# Substitutions in a minibinder against a bacterial VOC domain-containing protein

The target is a bacterial VOC domain-containing protein.

Target sequence: MALAPTRTLEQAVSKGRPDDDGGALPVRVYHAAMTLRPFHLAFPVHDLAAARAFYGGTLGCPEGRSSDRWIDFDLFGHQIVAHLDPAARPVGLTNPVDGHDVPVPHFGVVLAMEDWQALSARLGEAGVTFGIAPHVRFKGQAGEQATMFFRDPSGNALEFKAFAQDSMIFATEHAVEA

Starting binder: MIEEFKETPSFKIREKLLRELLRRLEEAERAGDRERAERVRKFIETQLEIIAEDLEEFIEEQRRRAQ

The predicted pose of the binder on its target:
Amino acid sequence: MALAPTRTLEQAVSKGRPDDDGGALPVRVYHAAMTLRPFHLAFPVHDLAAARAFYGGTLGCPEGRSSDRWIDFDLFGHQIVAHLDPAARPVGLTNPVDGHDVPVPHFGVVLAMEDWQALSARLGEAGVTFGIAPHVRFKGQAGEQATMFFRDPSGNALEFKAFAQDSMIFATEHAVEA
Amino acid sequence: MIEEFKETPSFKIREKLLRELLRRLEEAERAGDRERAERVRKFIETQLEIIAEDLEEFIEEQRRRAQ
């Protein structure tokens, strides 16, 4: 992993320093990073060329490192790794959710609504068959969300979602009239 | 009734998708890419069918609320 240049100089700043900061580095008060860190997921694919065509081409994910056995992809800022397993095939488990049979397991990203819509259009243009076509859940409620499901060439299930209000992503209730 | 339906988030989301698909259709036609254009047309048709289904559901829901 390439690192950004390290800023190893730390300075203690005593209280009562002059108002003029003069471009000096501020006191380094150690802060826990408050930004979300990339999620990491590895999953099996039956054919690396097919995975490259789907994740890199159809989904438009930038490719990272690769080998004869695996490929890294940048899935909207998260690291996913396709690992070659020629025996990989769809998992048949589904659970009913909101009138649809939702495949389990599945993975994907909660996107901004604009990115979700652009991805939906891209997938439709590419001719992707949706297992659960783009639709809206919990209509008219604060927890309203758009979602879509499809499978990669190895049968891995993907779901991409977007919320009308991002504050509702981790809410414990769906129904609130605004 | 139609004006209320058009204000639903479900319709607004689908309307934005349709506008993007129309833009992509124009691009495919300009490029002479007949297969891509056909895929986009089919997806547009699917979205229009869903709108019709959503509208039917909306009308039925409004009738139930009026009772």

All structures and outcomes here are computed, not measured, and each effect on binding reflects how a prediction model judges the interface.

## 1. p.Phe43Leu

Q: Phe43, in the binder's third helix, rests against the target's Gly124 and Phe130. Suppose p.Phe43Leu is introduced. What happens to binding?

A: It is predicted to weaken sharply, and the mutant cannot be placed reliably on the target. Glycine has no side chain and leaves room for a flat ring, which the smaller, branched leucine probably replaces poorly. The starting design remains the current lead.

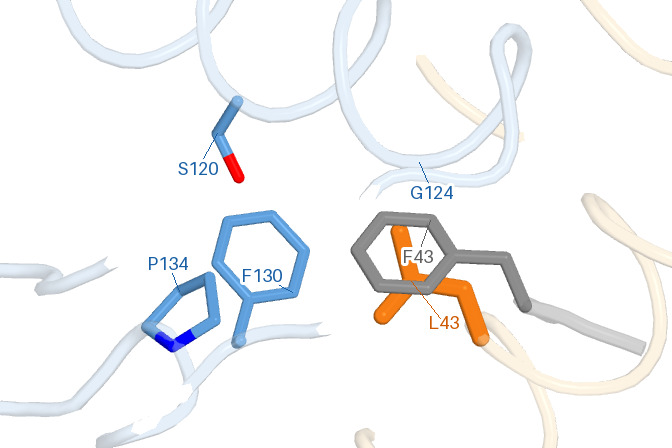
Close-up of p.Phe43Leu near target Gly124 and Phe130, with the old side chain gray, the new one orange and target residues blue. The close-ups each come from a single predicted structure, whose polar contacts are dashed; the discussion ignores those that don't recur across predictions.

## 2. p.Arg24Trp

Q: Arg24, in the binder's second helix, lies along target Ala121, Arg122 and Glu125, forming a salt bridge with the last. Does p.Arg24Trp hold the target more tightly?

A: Seemingly not; its predicted grip loosens greatly, and no dependable bound arrangement emerges. Tryptophan has no positive charge to offer Glu125, which may explain the loss.

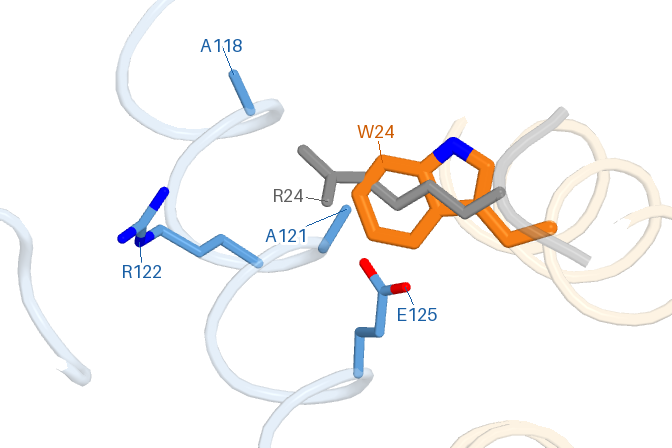
p.Arg24Trp beside target Ala121, Arg122 and Glu125.

## 3. p.Leu17Tyr

Q: Leu17, in the binder's second helix, meets target Ser120 and Ala121. Should p.Leu17Tyr bind worse than the current lead?

A: Yes, far worse by prediction, with its position on the target left uncertain. These small target residues let the helices approach closely, so tyrosine is plausibly too long for the gap.

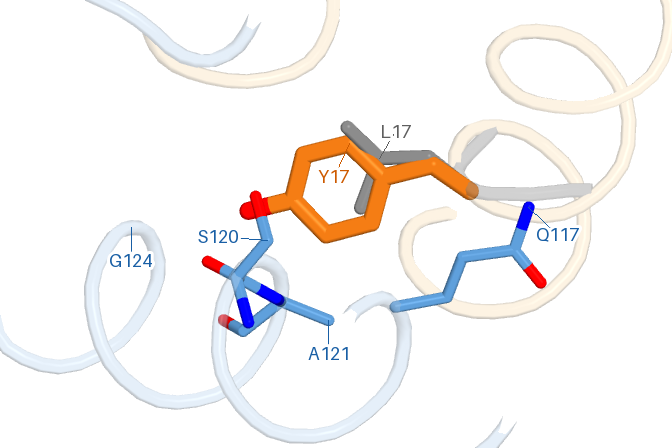
p.Leu17Tyr laid onto the earlier design's pose, near target Gln117, Ser120, Ala121 and Gly124.

## 4. p.Pro9Asn

Q: Pro9, early in the binder's second helix, touches target Glu144. Would p.Pro9Asn disrupt binding?

A: No, it greatly enhances predicted binding. Asn9 keeps the contact and adds a hydrogen bond to Glu144, while binder Ile13 now reaches target Val136. Proline cannot donate a hydrogen bond, so giving the carboxylate a partner is a likely source of the gain. This mutant becomes the current lead.

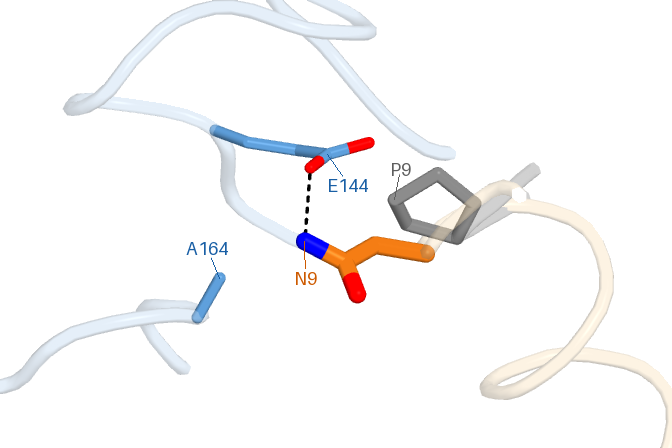
p.Pro9Asn with target Glu144 and Ala164.

## 5. p.Phe43Trp

Q: In the current lead, Phe43 contacts target Gly124, Phe130 and Pro134. What is the impact of p.Phe43Trp on binding strength?

A: Predicted strength falls steeply, and the model finds no convincing complex. Aromatic character alone is evidently not enough: with leucine also faring badly, the site seems to need phenylalanine's size and shape.

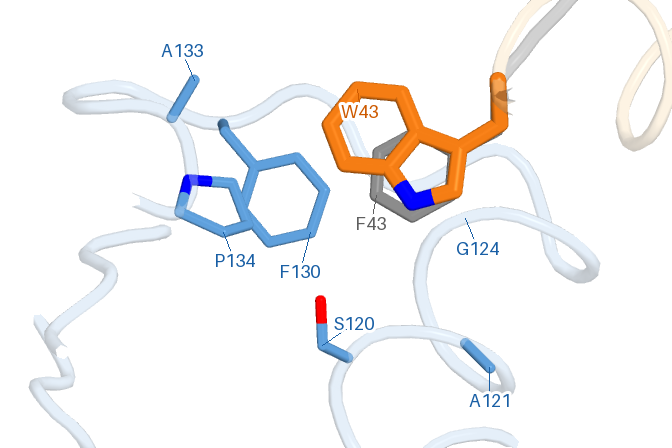
p.Phe43Trp among target residues including Gly124, Phe130 and Pro134.

## 6. p.Leu21Tyr

Q: Leu21, in the binder's second helix, sits against target Ala121. Suppose p.Leu21Tyr is introduced. What happens to binding?

A: It would probably become much weaker, and how the mutant docks is unclear. A rigid ring may not fit where leucine nestles against alanine's methyl group.

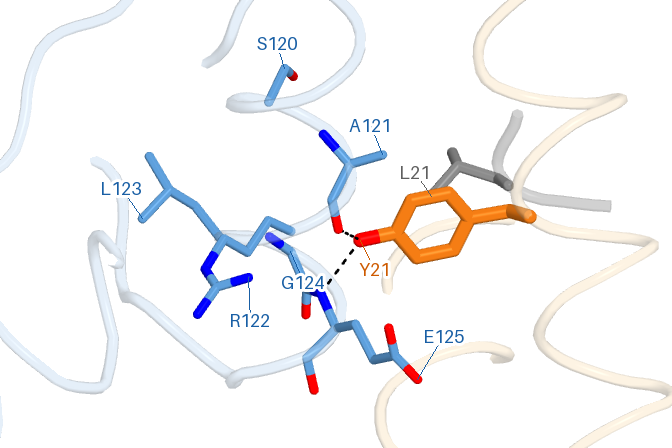
p.Leu21Tyr alongside target Ser120 through Glu125.

## 7. p.Val40Ile

Q: Val40, in the binder's third helix, leans on target Glu125. Does p.Val40Ile hold the target more tightly?

A: Seemingly not; its predicted grip stays similar. Ile40 keeps that contact, although binder Arg24 fits less closely against Glu125. The extra carbon appears to bring no net benefit, and Val40 stays.

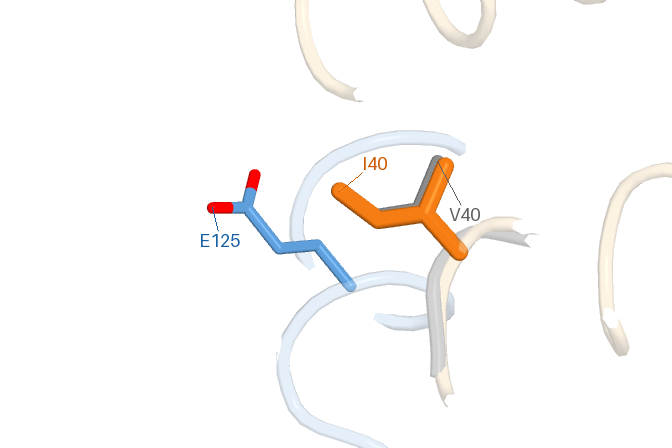
p.Val40Ile next to target Glu125.

## 8. p.Arg24Gln

Q: Binder Arg24 still contacts target Ala121 and Arg122 and pairs with Glu125. Should p.Arg24Gln bind worse than the current lead?

A: Yes, it is expected to bind far worse, and it has no trustworthy placement. Glutamine is polar and flexible, but shorter and neutral. Together with the tryptophan result, this suggests that arginine's charge and reach matter.

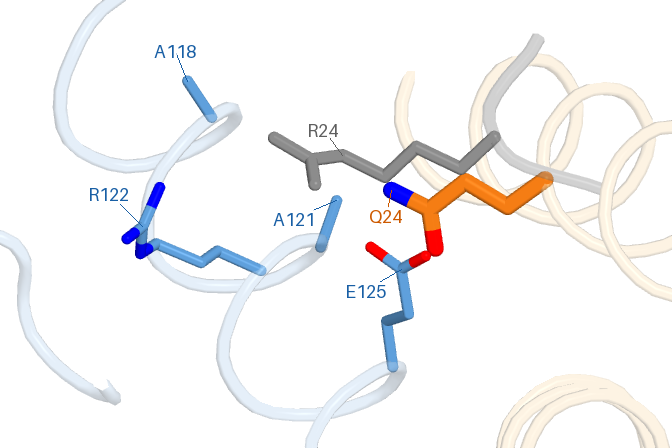
p.Arg24Gln facing target Ala121, Arg122 and Glu125.

## 9. p.Lys12Gln

Q: Lys12, in the binder's second helix, only grazes target Gln117. Would p.Lys12Gln disrupt binding?

A: No, predicted binding looks undisturbed. Gln12 is just as marginal a contact, so the charge here probably contributes little. The substitution is not carried forward.

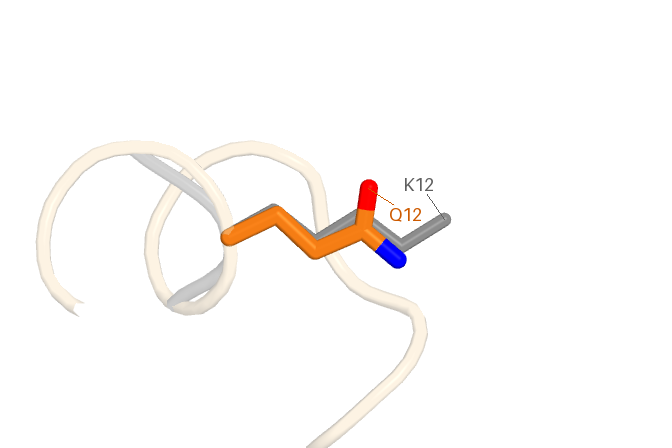
p.Lys12Gln, with no target residue near enough to be drawn.

## 10. p.Lys16Gly

Q: Lys16, in the binder's second helix, lies against target Gln117. What is the impact of p.Lys16Gly on binding strength?

A: Predicted strength increases. Gly16 hardly reaches Gln117, but binder Leu17 now meets it. Binder Asn9 also gains target Ala164 and Ile13 gains Ala146, while Glu20 loses Ala121. Glycine usually destabilizes helices, yet removing the long side chain may let this one settle better on the target. The current lead is now p.Pro9Asn/p.Lys16Gly.

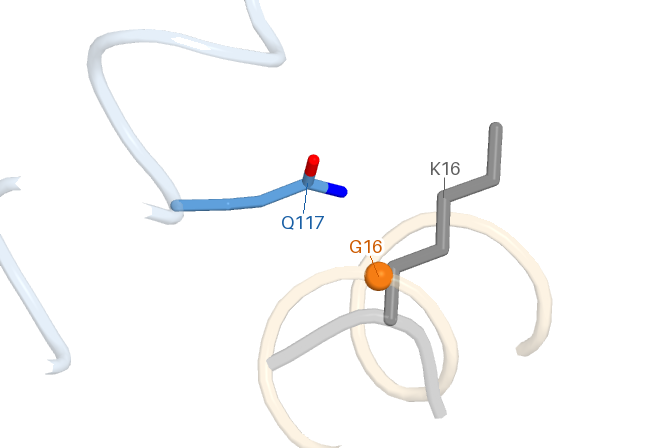
p.Lys16Gly opposite target Gln117.

## 11. p.Phe43His

Q: Binder Phe43 remains against target Gly124, Phe130 and Pro134. Suppose p.Phe43His is introduced. What happens to binding?

A: It would likely weaken a great deal. His43 merely brushes target Ser120, Ala121, Gly124 and Pro134, and the Phe130 contact disappears. Binder Leu17 loses target Ser120, though Ser10 gains a backbone hydrogen bond with target Glu144. The smaller, polar ring probably fills this nonpolar patch poorly.

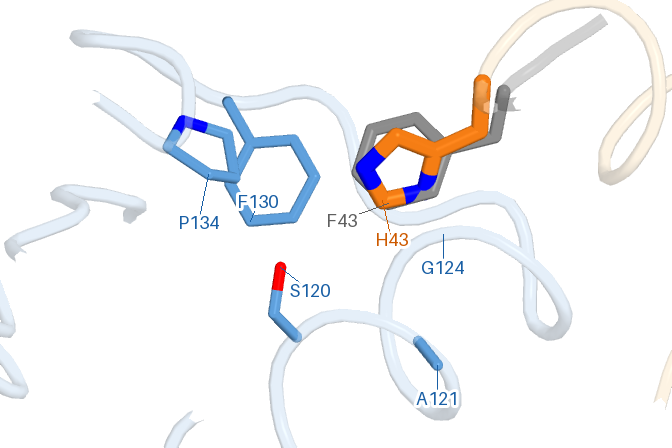
p.Phe43His near target Gly124, Phe130 and Pro134.

## 12. p.Lys12Asn

Q: Binder Lys12 still has only a glancing contact with target Gln117. Does p.Lys12Asn hold the target more tightly?

A: Seemingly not; the computed grip is about the same. Asn12 also just skims Gln117, supporting the idea that this position is peripheral. Lys12 stays.

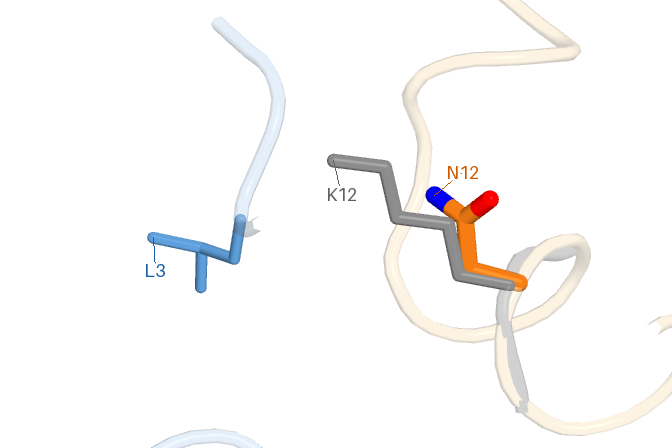
p.Lys12Asn with target Leu3.

## 13. p.Val40Leu

Q: Binder Val40 still rests on target Glu125. Should p.Val40Leu bind worse than the current lead?

A: No, about the same by prediction. Leu40 preserves the contact, and binder Arg39 picks up target Ala126 without evident benefit. Valine, isoleucine and leucine seem interchangeable here, and the current lead is unchanged.

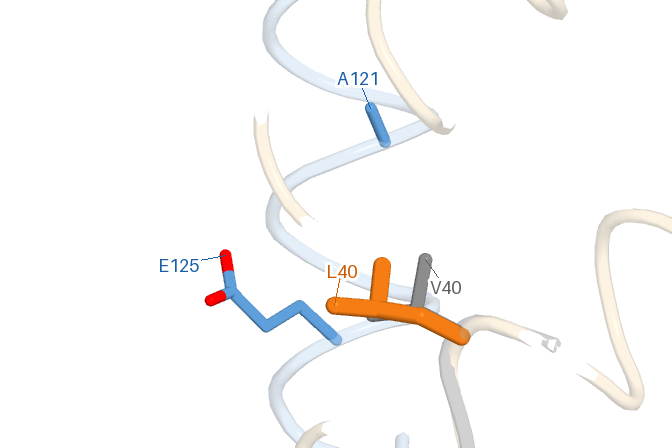
p.Val40Leu beside target Ala121 and Glu125.

## 14. p.Leu21Asn

Q: Binder Leu21 continues to cover target Ala121. Would p.Leu21Asn disrupt binding?

A: Yes, predicted binding is weakened. Asn21 makes only faint contact with Ala121. A short polar amide is probably a poor partner for the methyl group that leucine covers.

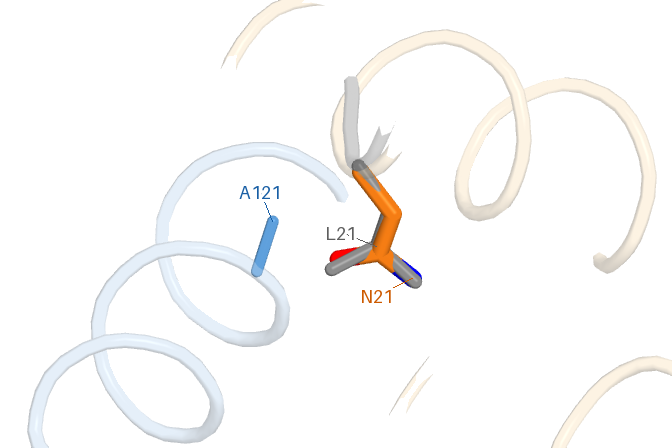
p.Leu21Asn opposite target Ala121.

## 15. p.Arg14Gln

Q: Arg14, in the binder's second helix, donates a hydrogen bond to the backbone of target Pro134. What is the impact of p.Arg14Gln on binding strength?

A: Predicted strength increases. Gln14 lacks that bond and only lightly touches target Pro134 and His135, while binder Ile13 loses target Ala146. The contacts do not explain the gain. The substitution joins the current lead.

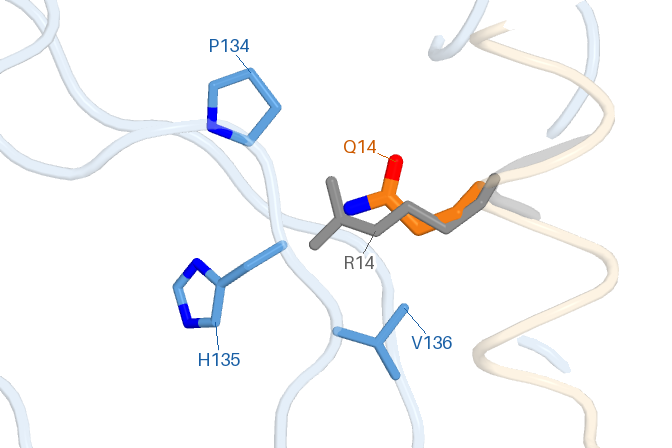
p.Arg14Gln near target Pro134, His135 and Val136.

## 16. p.Leu21Phe

Q: Binder Leu21 again has target Ala121 as its partner. Suppose p.Leu21Phe is introduced. What happens to binding?

A: It is predicted to weaken greatly. Phe21 touches both Ala121 and Gly124 of the target, and binder Ile50 gains target His135, so more contact need not mean a better interface. As with tyrosine, the ring may disturb the fit between the helices. Leu21 stays.

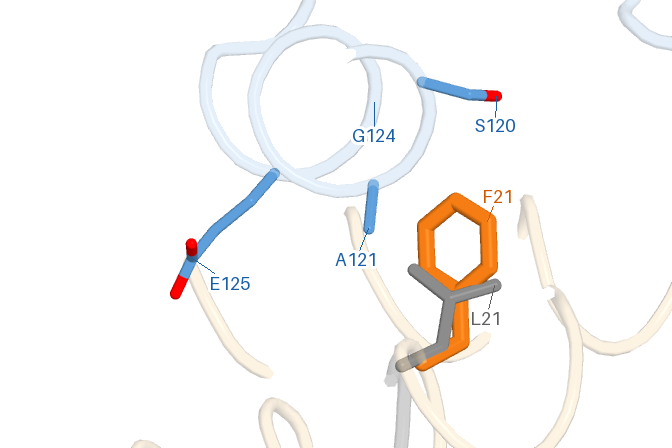
p.Leu21Phe against target Ser120, Ala121, Gly124 and Glu125.

## The resulting design

The best design overall is p.Pro9Asn/p.Arg14Gln/p.Lys16Gly. It is predicted to bind far better than the starting binder, with a confidently modelled interface.

Final binder: MIEEFKETNSFKIQEGLLRELLRRLEEAERAGDRERAERVRKFIETQLEIIAEDLEEFIEEQRRRAQ

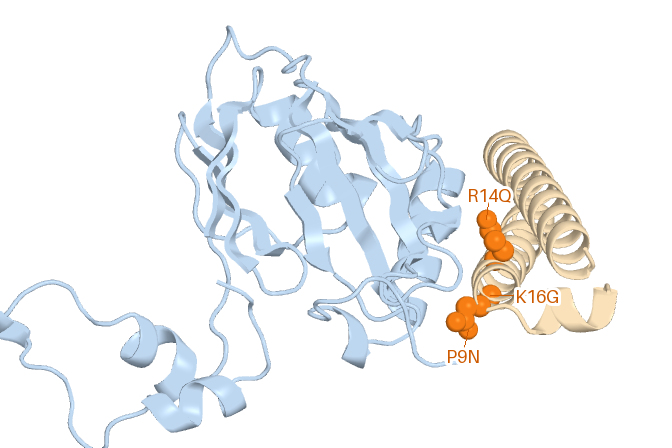
The whole final complex, with the target pale blue, the binder pale orange and side chains that differ from the start as orange spheres.

## What this target wants from a binder

The predictions favor a close fit along the target helix bearing Ala121 and Glu125. On the binder, that means leucine at 17 and 21, phenylalanine at 43 against target Gly124, Phe130 and Pro134, and arginine at 24 to pair with Glu125. They also favor asparagine at 9 as a hydrogen-bond donor to target Glu144, glycine over lysine at 16, and glutamine over arginine at 14. Position 40 accepts all the aliphatic residues tried, and position 12 tolerates neutral amides.

Other modelled contacts are not tested by substitution. Binder Arg36 forms a further salt bridge with target Glu125, whose backbone accepts a hydrogen bond from Arg39. Binder Asp54 and Glu57 pair with target Lys139, while Ser10 and Ile13 meet target Val136.

The predictions argue against tyrosine at binder position 17, aromatic rings or asparagine at 21, neutral replacements for Arg24, and smaller, larger or more polar stand-ins for Phe43.